Biochemist: An arginine stands out from one helix of this site, offering both a positive charge and a long flank to pack against. Our target is a bacterial carboxymuconolactone decarboxylase-like domain-containing protein, and the binder is an antibody Fv.

Target: MGEQTALNQKRMELLKKFRSAAPDFMAAEFGVLQKVYSEGALAVKVKRLMSLAIALRAGCINCILSQTQYALDAGATREEILETIEVVVAMSGTTGIAESLRVIEYLDEQGKL

Starting Fv: VH: QVQLQESGPGLVAPSQSLSITCTVSGFSLTKYIINWVRQPPGKGLEWLGMILRNGDIYYNSALKSRLSISKDNSKSQVFLKMNSLHTDDTARYYCARVYGDEKEYWGQGTTVTVSS VL: DIVLTQSPASLSASVGETVTITCRASGNEYIDLAWYQQKQGKSPQLLVYYADDLEDGVPSRFSGSGSGTQYSLKINSLQPDDFGSYYCQHAGSPGTFGGGTKLEIK

Computed backbone of the complex, before any changes:
Amino acid sequence: MGEQTALNQKRMELLKKFRSAAPDFMAAEFGVLQKVYSEGALAVKVKRLMSLAIALRAGCINCILSQTQYALDAGATREEILETIEVVVAMSGTTGIAESLRVIEYLDEQGKL
Amino acid sequence: QVQLQESGPGLVAPSQSLSITCTVSGFSLTKYIINWVRQPPGKGLEWLGMILRNGDIYYNSALKSRLSISKDNSKSQVFLKMNSLHTDDTARYYCARVYGDEKEYWGQGTTVTVSS
Amino acid sequence: DIVLTQSPASLSASVGETVTITCRASGNEYIDLAWYQQKQGKSPQLLVYYADDLEDGVPSRFSGSGSGTQYSLKINSLQPDDFGSYYCQHAGSPGTFGGGTKLEIK
């Protein structure tokens, strides 16, 4: 199992524990997320690519991995993900390159680079 | 011993309202979430809504304009009301206790028939 | 709301066979995926929660798997008592059930 894939699996397991510890809070959070990530003026795919860009700018490892997978699940192509990275690099320079290497490795592990 | 029991009107005319009471025992409504689910005859399960421990409510979006859920913690009762009934609202109605990874309990359900 | 597409709609199998039922979600953020069994004339019973955790008392021949938008319920060594309908559910805010799968004996 690749390193980024293993980190993402750990994130998902820990999320189960959080859900069990705070069910009322998580129900409220699910309500917000379900509203945000539904079709509207922006397609869900576009919202996921925006979320990936935000995650890359923030440098949040768990967010980068989850939003990469969510973009793929929403039908984002390799080219669309790479173009999103280009926007992040344009806004963030060398830091954007460094954070985006995690996306590159994750895609390679999934056979999608 | 955890129990939930639904009590409803049985037969209701179209355009009227239905009210169902879920009476619970063996646990406190201040500590658990209650779900409402229905099942039309011969069809699948349809989630209607839930009421959280603190009283916050979430509804099935397609039915939200016609549904109202409430509870009385001191009487151990949860209430479902649905307005503007159609014959398509004929179903068996269930309440269920849920909370995180704790064991889930369902009532036996009560059948409501919407017919003139 | 999340839409769950469950397949197959019906399935015939013999005792001792292994069967798999699938559930596809229209969205993917924080899916709280559960599987229910419902026998004719009875209330639904939870089998699996959080995609792959078994409810207490459920036989280990049942297993759930999946993440993101793709989920499965597998029943190994099918027993006579396993007949009925199976539903996936997103236990979210709002929640949603799949359309169901009828499992029948050959």
């Amino acid at each position: 199992m690749g390193e980024q894939t293993a980190l993402n699996q750990k994130r998902m397991e820990l999320l189960k524990k959080f859900r069990s510890a705070a069910p009322d809070f998580m129900a409220a959070e699910f309500g917000v997320l379900q509203k945000v990530y539904s079709e509207g003026a922006l397609a869900v795919k576009v919202k996921r690519l925006m979320s990936l860009a935000i995650a890359l700018r923030a440098g949040c490892i768990n967010c980068i991995l989850s939003q990469t997978q969510y973009a793929l699940d929403a039908g984002a192509t390799r080219e669309e993900i790479l173009e999103t990275i280009e926007v992040v690099v344009a806004m963030s320079g060398t830091t954007g390159i460094a954070e985006s290497l995690r996306v590159i490795e994750y895609l390679d592990e999934q056979g999608k680079l | 011993q955890v129990q939930l029991q639904e009590s409803g009107p049985g037969l209701v005319a179209p355009s009227q309202s239905l009210s169902i009471t879920c009476t619970v025992s063996g646990f406190s409504l201040t500590k658990y979430i209650i779900n409402w689910v229905r099942q039309p005859p011969g069809k699948g399960l349809e989630w209607l809504g839930m009421i959280l421990r603190n009283g916050d409510i979430y509804y099935n979006s397609a039915l939200k304009s016609r549904l109202s859920i409430s509870k009385d913690n001191s009487k151990s009762q949860v209430f479902l009301k649905m307005n503007s009934l159609h014959t398509d609202d004929t179903a068996r109605y269930y309440c269920a206790r849920v909370y995180g990874d704790e064991k889930e309990y369902w009532g036996q359900g009560t059948t409501v028939t919407v017919s003139s | 709301d999340i839409v769950l597409t469950q397949s197959p709609a019906s399935l015939s199998a013999s005792v001792g066979e292994t069967v798999t039922i699938t559930c596809r979600a229209s969205g993917n953020e924080y899916i709280d995926l559960a599987w229910y069994q419902q026998k004719q004339g009875k209330s639904p019973q939870l089998l699996v929660y959080y995609a792959d955790d078994l409810e207490d008392g459920v036989p280990s021949r049942f297993s759930g798997s999946g993440s993101g938008t793709q989920y499965s319920l597998k029943i190994n060594s099918l027993q006579p008592d396993d007949f009925g309908s199976y539903y996936c559910q997103h236990a979210g805010s709002p929640g949603t059930f799949g359309g169901g799968t009828k499992l029948e004996i050959k």

Structural biologist: That arginine is target R19. Numbering is sequential along each chain, including the Fv's heavy (HC) and light (LC) chains. Every structure and binding effect here is computed, not measured.

Biochemist: What does the substitution LC A91R do?

Structural biologist: The alanine has no stable target contact. With arginine the modelled interaction gets stronger, and this becomes the parent sequence for the next step. LC R91 makes a backbone hydrogen bond with target R19, and LC D32 now packs there too, suggesting better-seated loops.

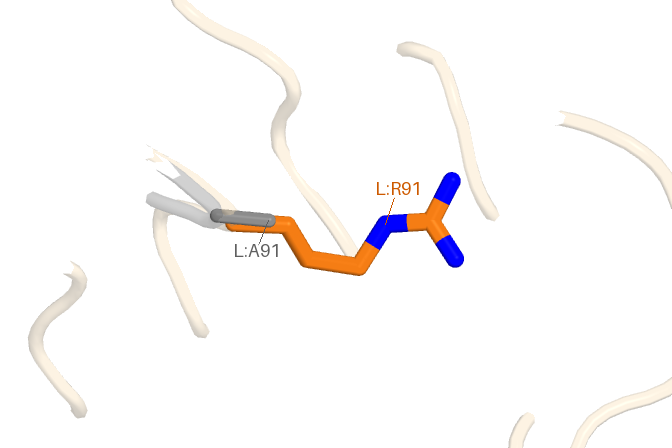
LC A91R, with no target residue near enough to draw; close-ups show old side chains gray, new ones orange and target residues blue. Throughout, dashed lines are the polar contacts of just the one model drawn; the text follows the consensus of the predictions, so the two can differ.

Biochemist: And LC Y50D?

Structural biologist: The tyrosine lies against target K16 and R19 and hydrogen-bonds to S20. The modelled interaction weakens, so tyrosine stays. Aspartate forms a salt bridge with R19 but loses the packing there and the S20 bond. Charge apparently cannot replace the ring.

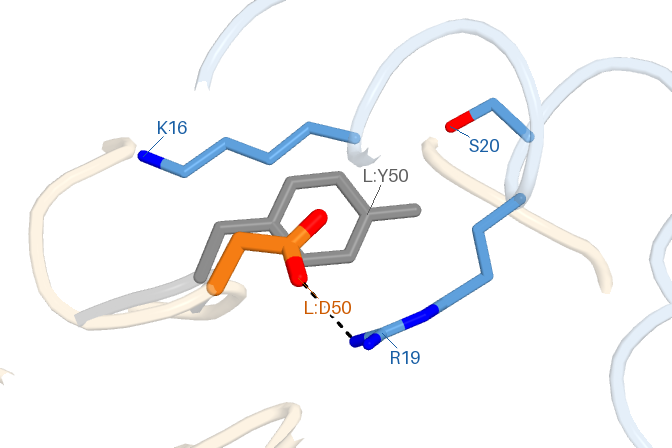
LC Y50D with target K16, R19 and S20.

Biochemist: What about HC Y58F with LC G92N and P94Y?

Structural biologist: The old residues only graze the target: HC Y58 at A27 and A28, LC G92 at R19 and Q34, LC P94 at Q34. Together the substitutions strengthen the modelled interaction and are kept. HC F58 packs against target A27, LC N92 touches F30 and makes a backbone hydrogen bond with R19, and LC Y94 covers G31, Q34 and K35. Fuller coverage probably helps, though no single substitution can be credited.

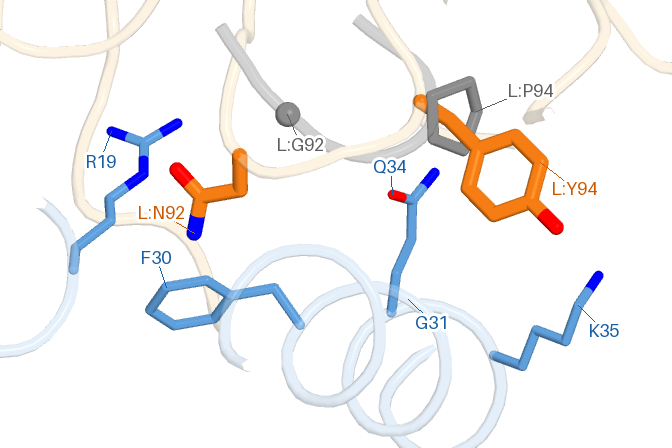
LC G92N and P94Y with target R19, F30, G31, Q34 and K35.

Biochemist: Does LC D52N matter?

Structural biologist: The aspartate has no lasting target contact in this parent. The modelled interaction is essentially unchanged, and the parent stands. Asparagine makes no steady contact either.

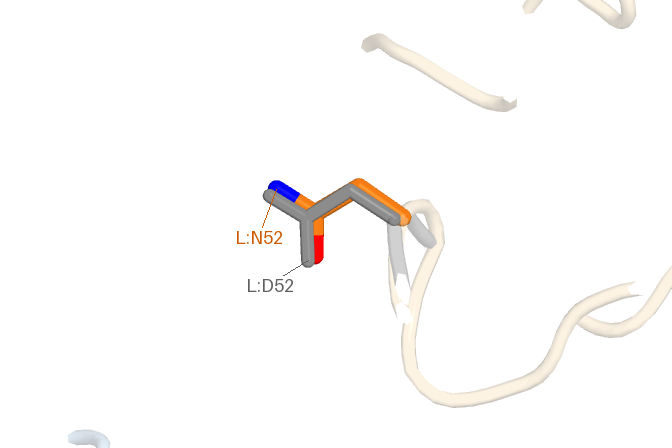
LC D52N, with no target residue near enough to draw.

Biochemist: Take HC N54T and G100I with LC Y50V and Y94F.

Structural biologist: HC N54 contacts target D24, and HC G100 brushes R19. LC Y50 engages K16 and R19, while LC Y94 spans G31, Q34 and K35. The modelled interaction gets much weaker, and the set is dropped. No reliable binding arrangement emerges, so the cause cannot be assigned.

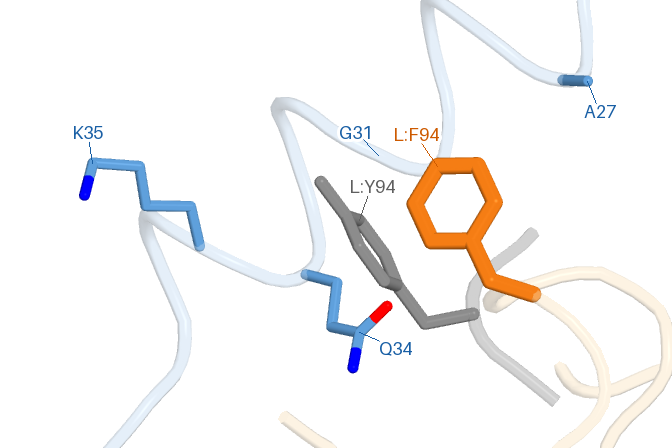
LC Y94F with target A27, G31, Q34 and K35.

Biochemist: How does LC I31R fare?

Structural biologist: The isoleucine nestles against target L15 and F30. Arginine gives a weaker modelled interaction and is discarded. It only skims target M12, and the Fv shifts position. A charged side chain probably suits this greasy patch poorly.

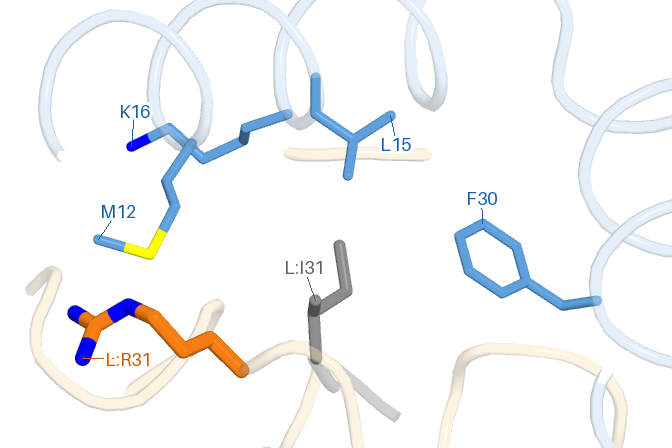
LC I31R with target M12, L15, K16 and F30.

Biochemist: Suppose we combine LC N28R, E29H, Y30R and Y50L.

Structural biologist: LC N28 hydrogen-bonds to target R48 and the Y70 backbone. LC E29 pairs with R48 and touches L33, Y37 and Y70; LC Y30 meets Q34, and LC Y50 meets K16 and R19. The modelled interaction is far weaker, so none is kept. There is no dependable pose, though added positive charge near target R48 may contribute.

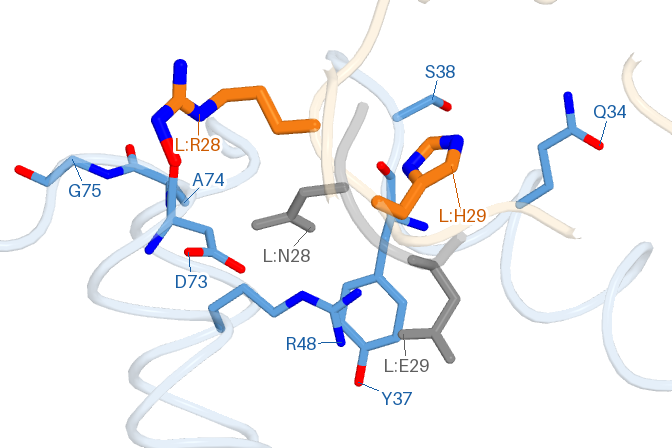
LC E29H and N28R with target residues including Y37, R48 and D73.

Biochemist: And HC F58L and Y99M with LC Y94F?

Structural biologist: HC F58 rests on target A27, HC Y99 packs and hydrogen-bonds at both R19 and P23, and LC Y94 covers G31, Q34 and K35. This set sharply weakens the modelled interaction and is dropped. Leucine hardly reaches A27, methionine keeps only P23 packing, and phenylalanine loses K35. Any of these losses could matter.

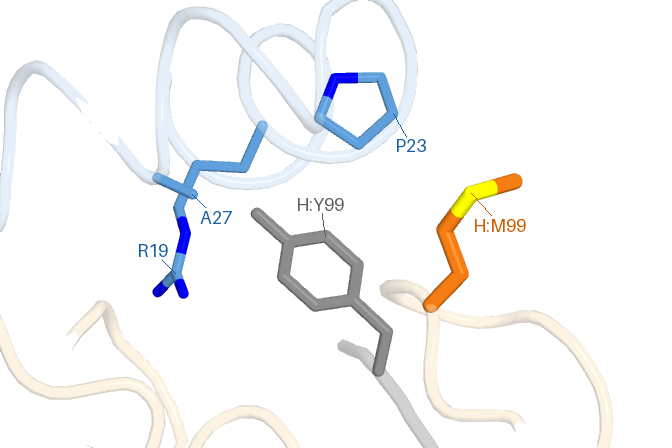
HC Y99M with target R19, P23 and A27.

Biochemist: What happens with HC K31D plus LC D52N, S93A and G95S?

Structural biologist: Only LC S93 has steady contacts, packing against target A27 and F30 and hydrogen-bonding to Q34 and the G31 backbone. The modelled interaction gets stronger, and all four enter the parent sequence. LC A93 keeps F30, and it and LC Y94 make backbone hydrogen bonds with Q34. The other three substitutions stay off the target. The loop may fit more snugly, but the credit is unresolved.

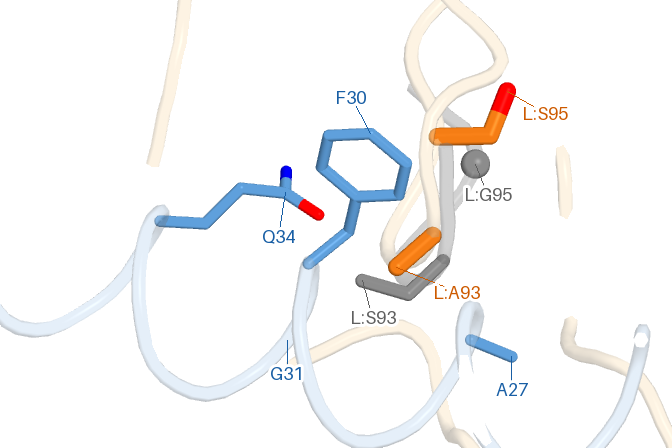
LC S93A and G95S with target A27, F30, G31 and Q34.

Biochemist: What about HC R53Y?

Structural biologist: The arginine lies against target P23 and D24, forming a salt bridge and a backbone hydrogen bond with D24. A much weaker modelled interaction follows, so arginine stays. Tyrosine preserves the packing and backbone bond but not the salt bridge, and HC Y99 loses target R19. The charge pair seems to anchor this side.

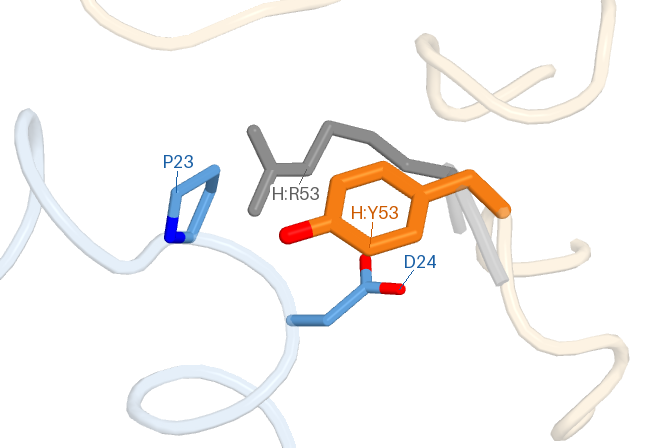
HC R53Y with target P23 and D24.

Biochemist: Consider HC L52V with LC Y50H and A93H.

Structural biologist: HC L52 packs against target D24 and A27, LC Y50 engages K16 and R19, and LC A93 sits by F30 and Q34. The modelled interaction weakens greatly, and the parent is retained. No convincing pose is found. Histidine might crowd the alanine's space, but this step cannot isolate that.

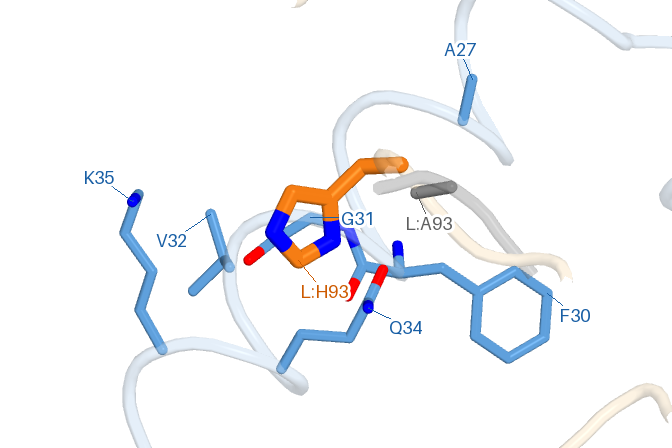
LC A93H laid onto the parent's pose, with target residues including F30, G31 and Q34.

Biochemist: And LC Y94R?

Structural biologist: The tyrosine covers target G31, Q34 and K35, with a backbone hydrogen bond to Q34. Here the modelled interaction gets weaker, so tyrosine remains. Arginine keeps only that bond. A flat ring probably fits over the glycine better, and avoids placing positive charge beside K35.

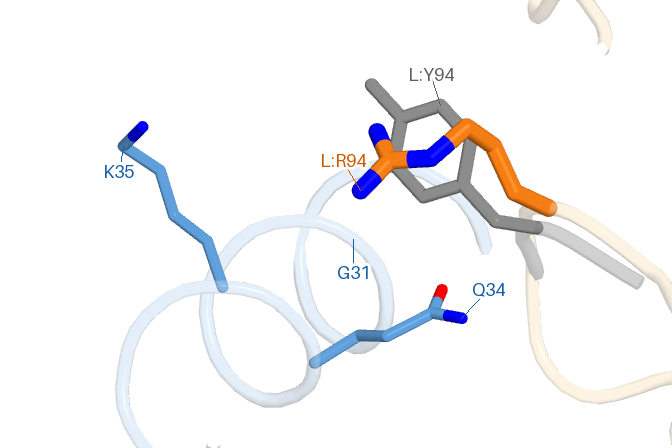
LC Y94R with target G31, Q34 and K35.

Biochemist: What does HC I33P do?

Structural biologist: The isoleucine touches target P23. Proline weakens the modelled interaction and is not kept. That contact disappears, as do backbone hydrogen bonds from HC R53 and N54 to target D24, so proline may disturb the neighbouring loop.

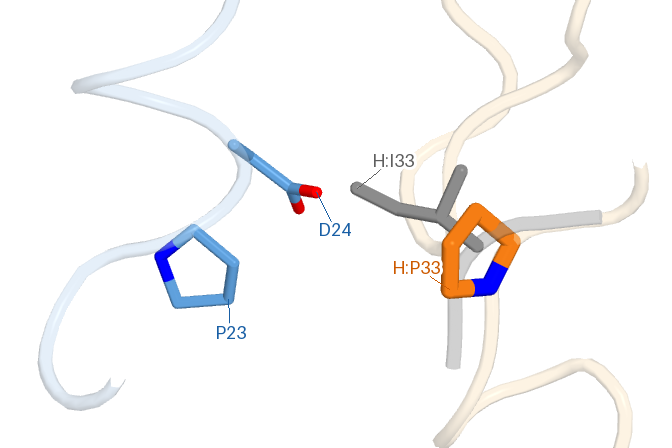
HC I33P with target P23 and D24.

Biochemist: How about LC Y50R?

Structural biologist: The tyrosine packs against target K16 and hydrogen-bonds to R19. The modelled interaction becomes far weaker, and the parent stands. Arginine still touches K16 but brings like charges together, and the R19 bond is gone. Repulsion probably compounds the loss of the ring.

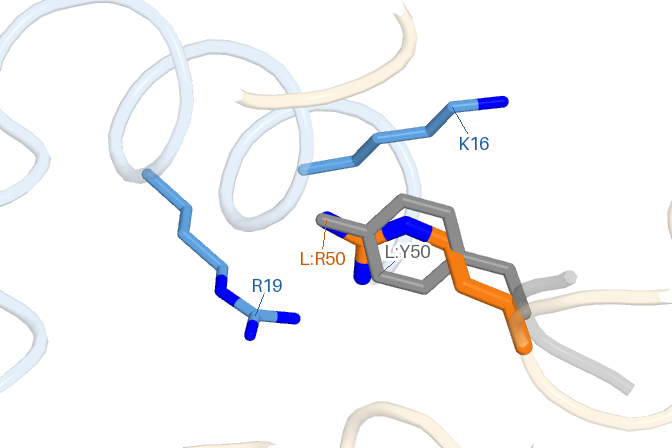
LC Y50R with target K16 and R19.

Biochemist: And LC Y50N?

Structural biologist: It replaces the same tyrosine at target K16 and R19. Again the modelled interaction is much weaker, and tyrosine stays. Asparagine contacts K16 but misses R19. With negative, positive and neutral replacements all falling short, the ring's size and reach seem to matter.

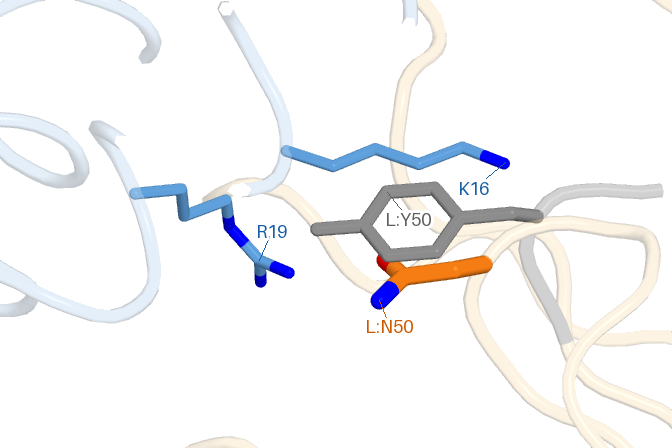
LC Y50N with target K16 and R19.

Biochemist: What comes of LC E29N?

Structural biologist: In this parent the glutamate only brushes target F30, L33, Y37 and R48. The modelled interaction gets stronger, and asparagine is kept. It has no steady contact itself, but LC Y30 now packs against target F30 and L33 and hydrogen-bonds to R48. The shorter side chain may let its neighbour settle in.

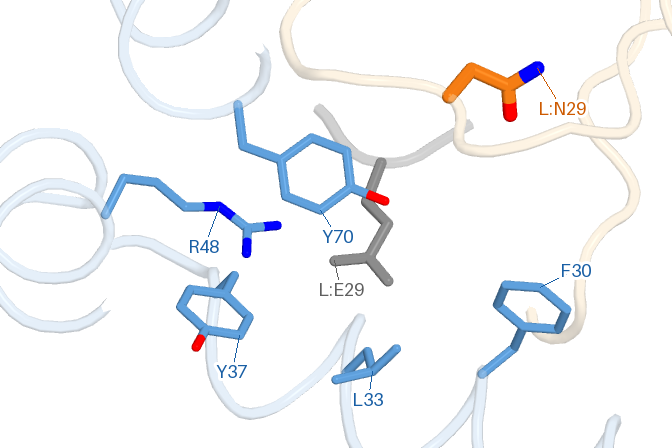
LC E29N with target F30, L33, Y37, R48 and Y70.

Biochemist: Which design comes out best?

Structural biologist: The one carrying HC K31D and Y58F with LC E29N, D52N, A91R, G92N, S93A, P94Y and G95S. Its modelled interaction is far stronger than the starting design's, and its interface is confidently predicted.

Final Fv: VH: QVQLQESGPGLVAPSQSLSITCTVSGFSLTDYIINWVRQPPGKGLEWLGMILRNGDIFYNSALKSRLSISKDNSKSQVFLKMNSLHTDDTARYYCARVYGDEKEYWGQGTTVTVSS VL: DIVLTQSPASLSASVGETVTITCRASGNNYIDLAWYQQKQGKSPQLLVYYANDLEDGVPSRFSGSGSGTQYSLKINSLQPDDFGSYYCQHRNAYSTFGGGTKLEIK

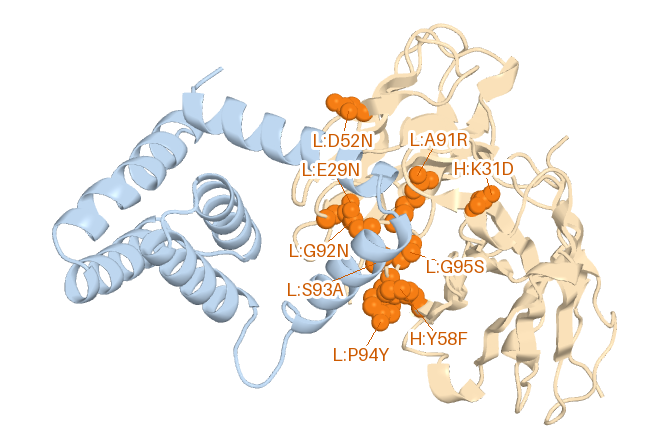
The final complex, with the target pale blue, the binder pale orange and side chains that differ from the start as orange spheres.

Biochemist: So what does this target want from a binder?

Structural biologist: The predictions favor surrounding target R19 with tyrosines at LC 50 and HC 99, an aspartate at LC 32, and backbone hydrogen bonds involving LC 91 and 92. Target D24 suits a positive partner, HC R53, with HC L52 and F58 covering nearby A27. The patch around target L15, F30 and L33 favors hydrophobic packing from LC I31 and Y30, apparently helped by a shorter, neutral residue at LC 29. Along target G31, Q34 and K35, the best design uses a small residue at LC 93 and tyrosine at LC 94.

The predictions argue against arginine at LC 31, 50 or 94, proline at HC 33, and giving up either the LC Y50 ring or the HC R53 charge.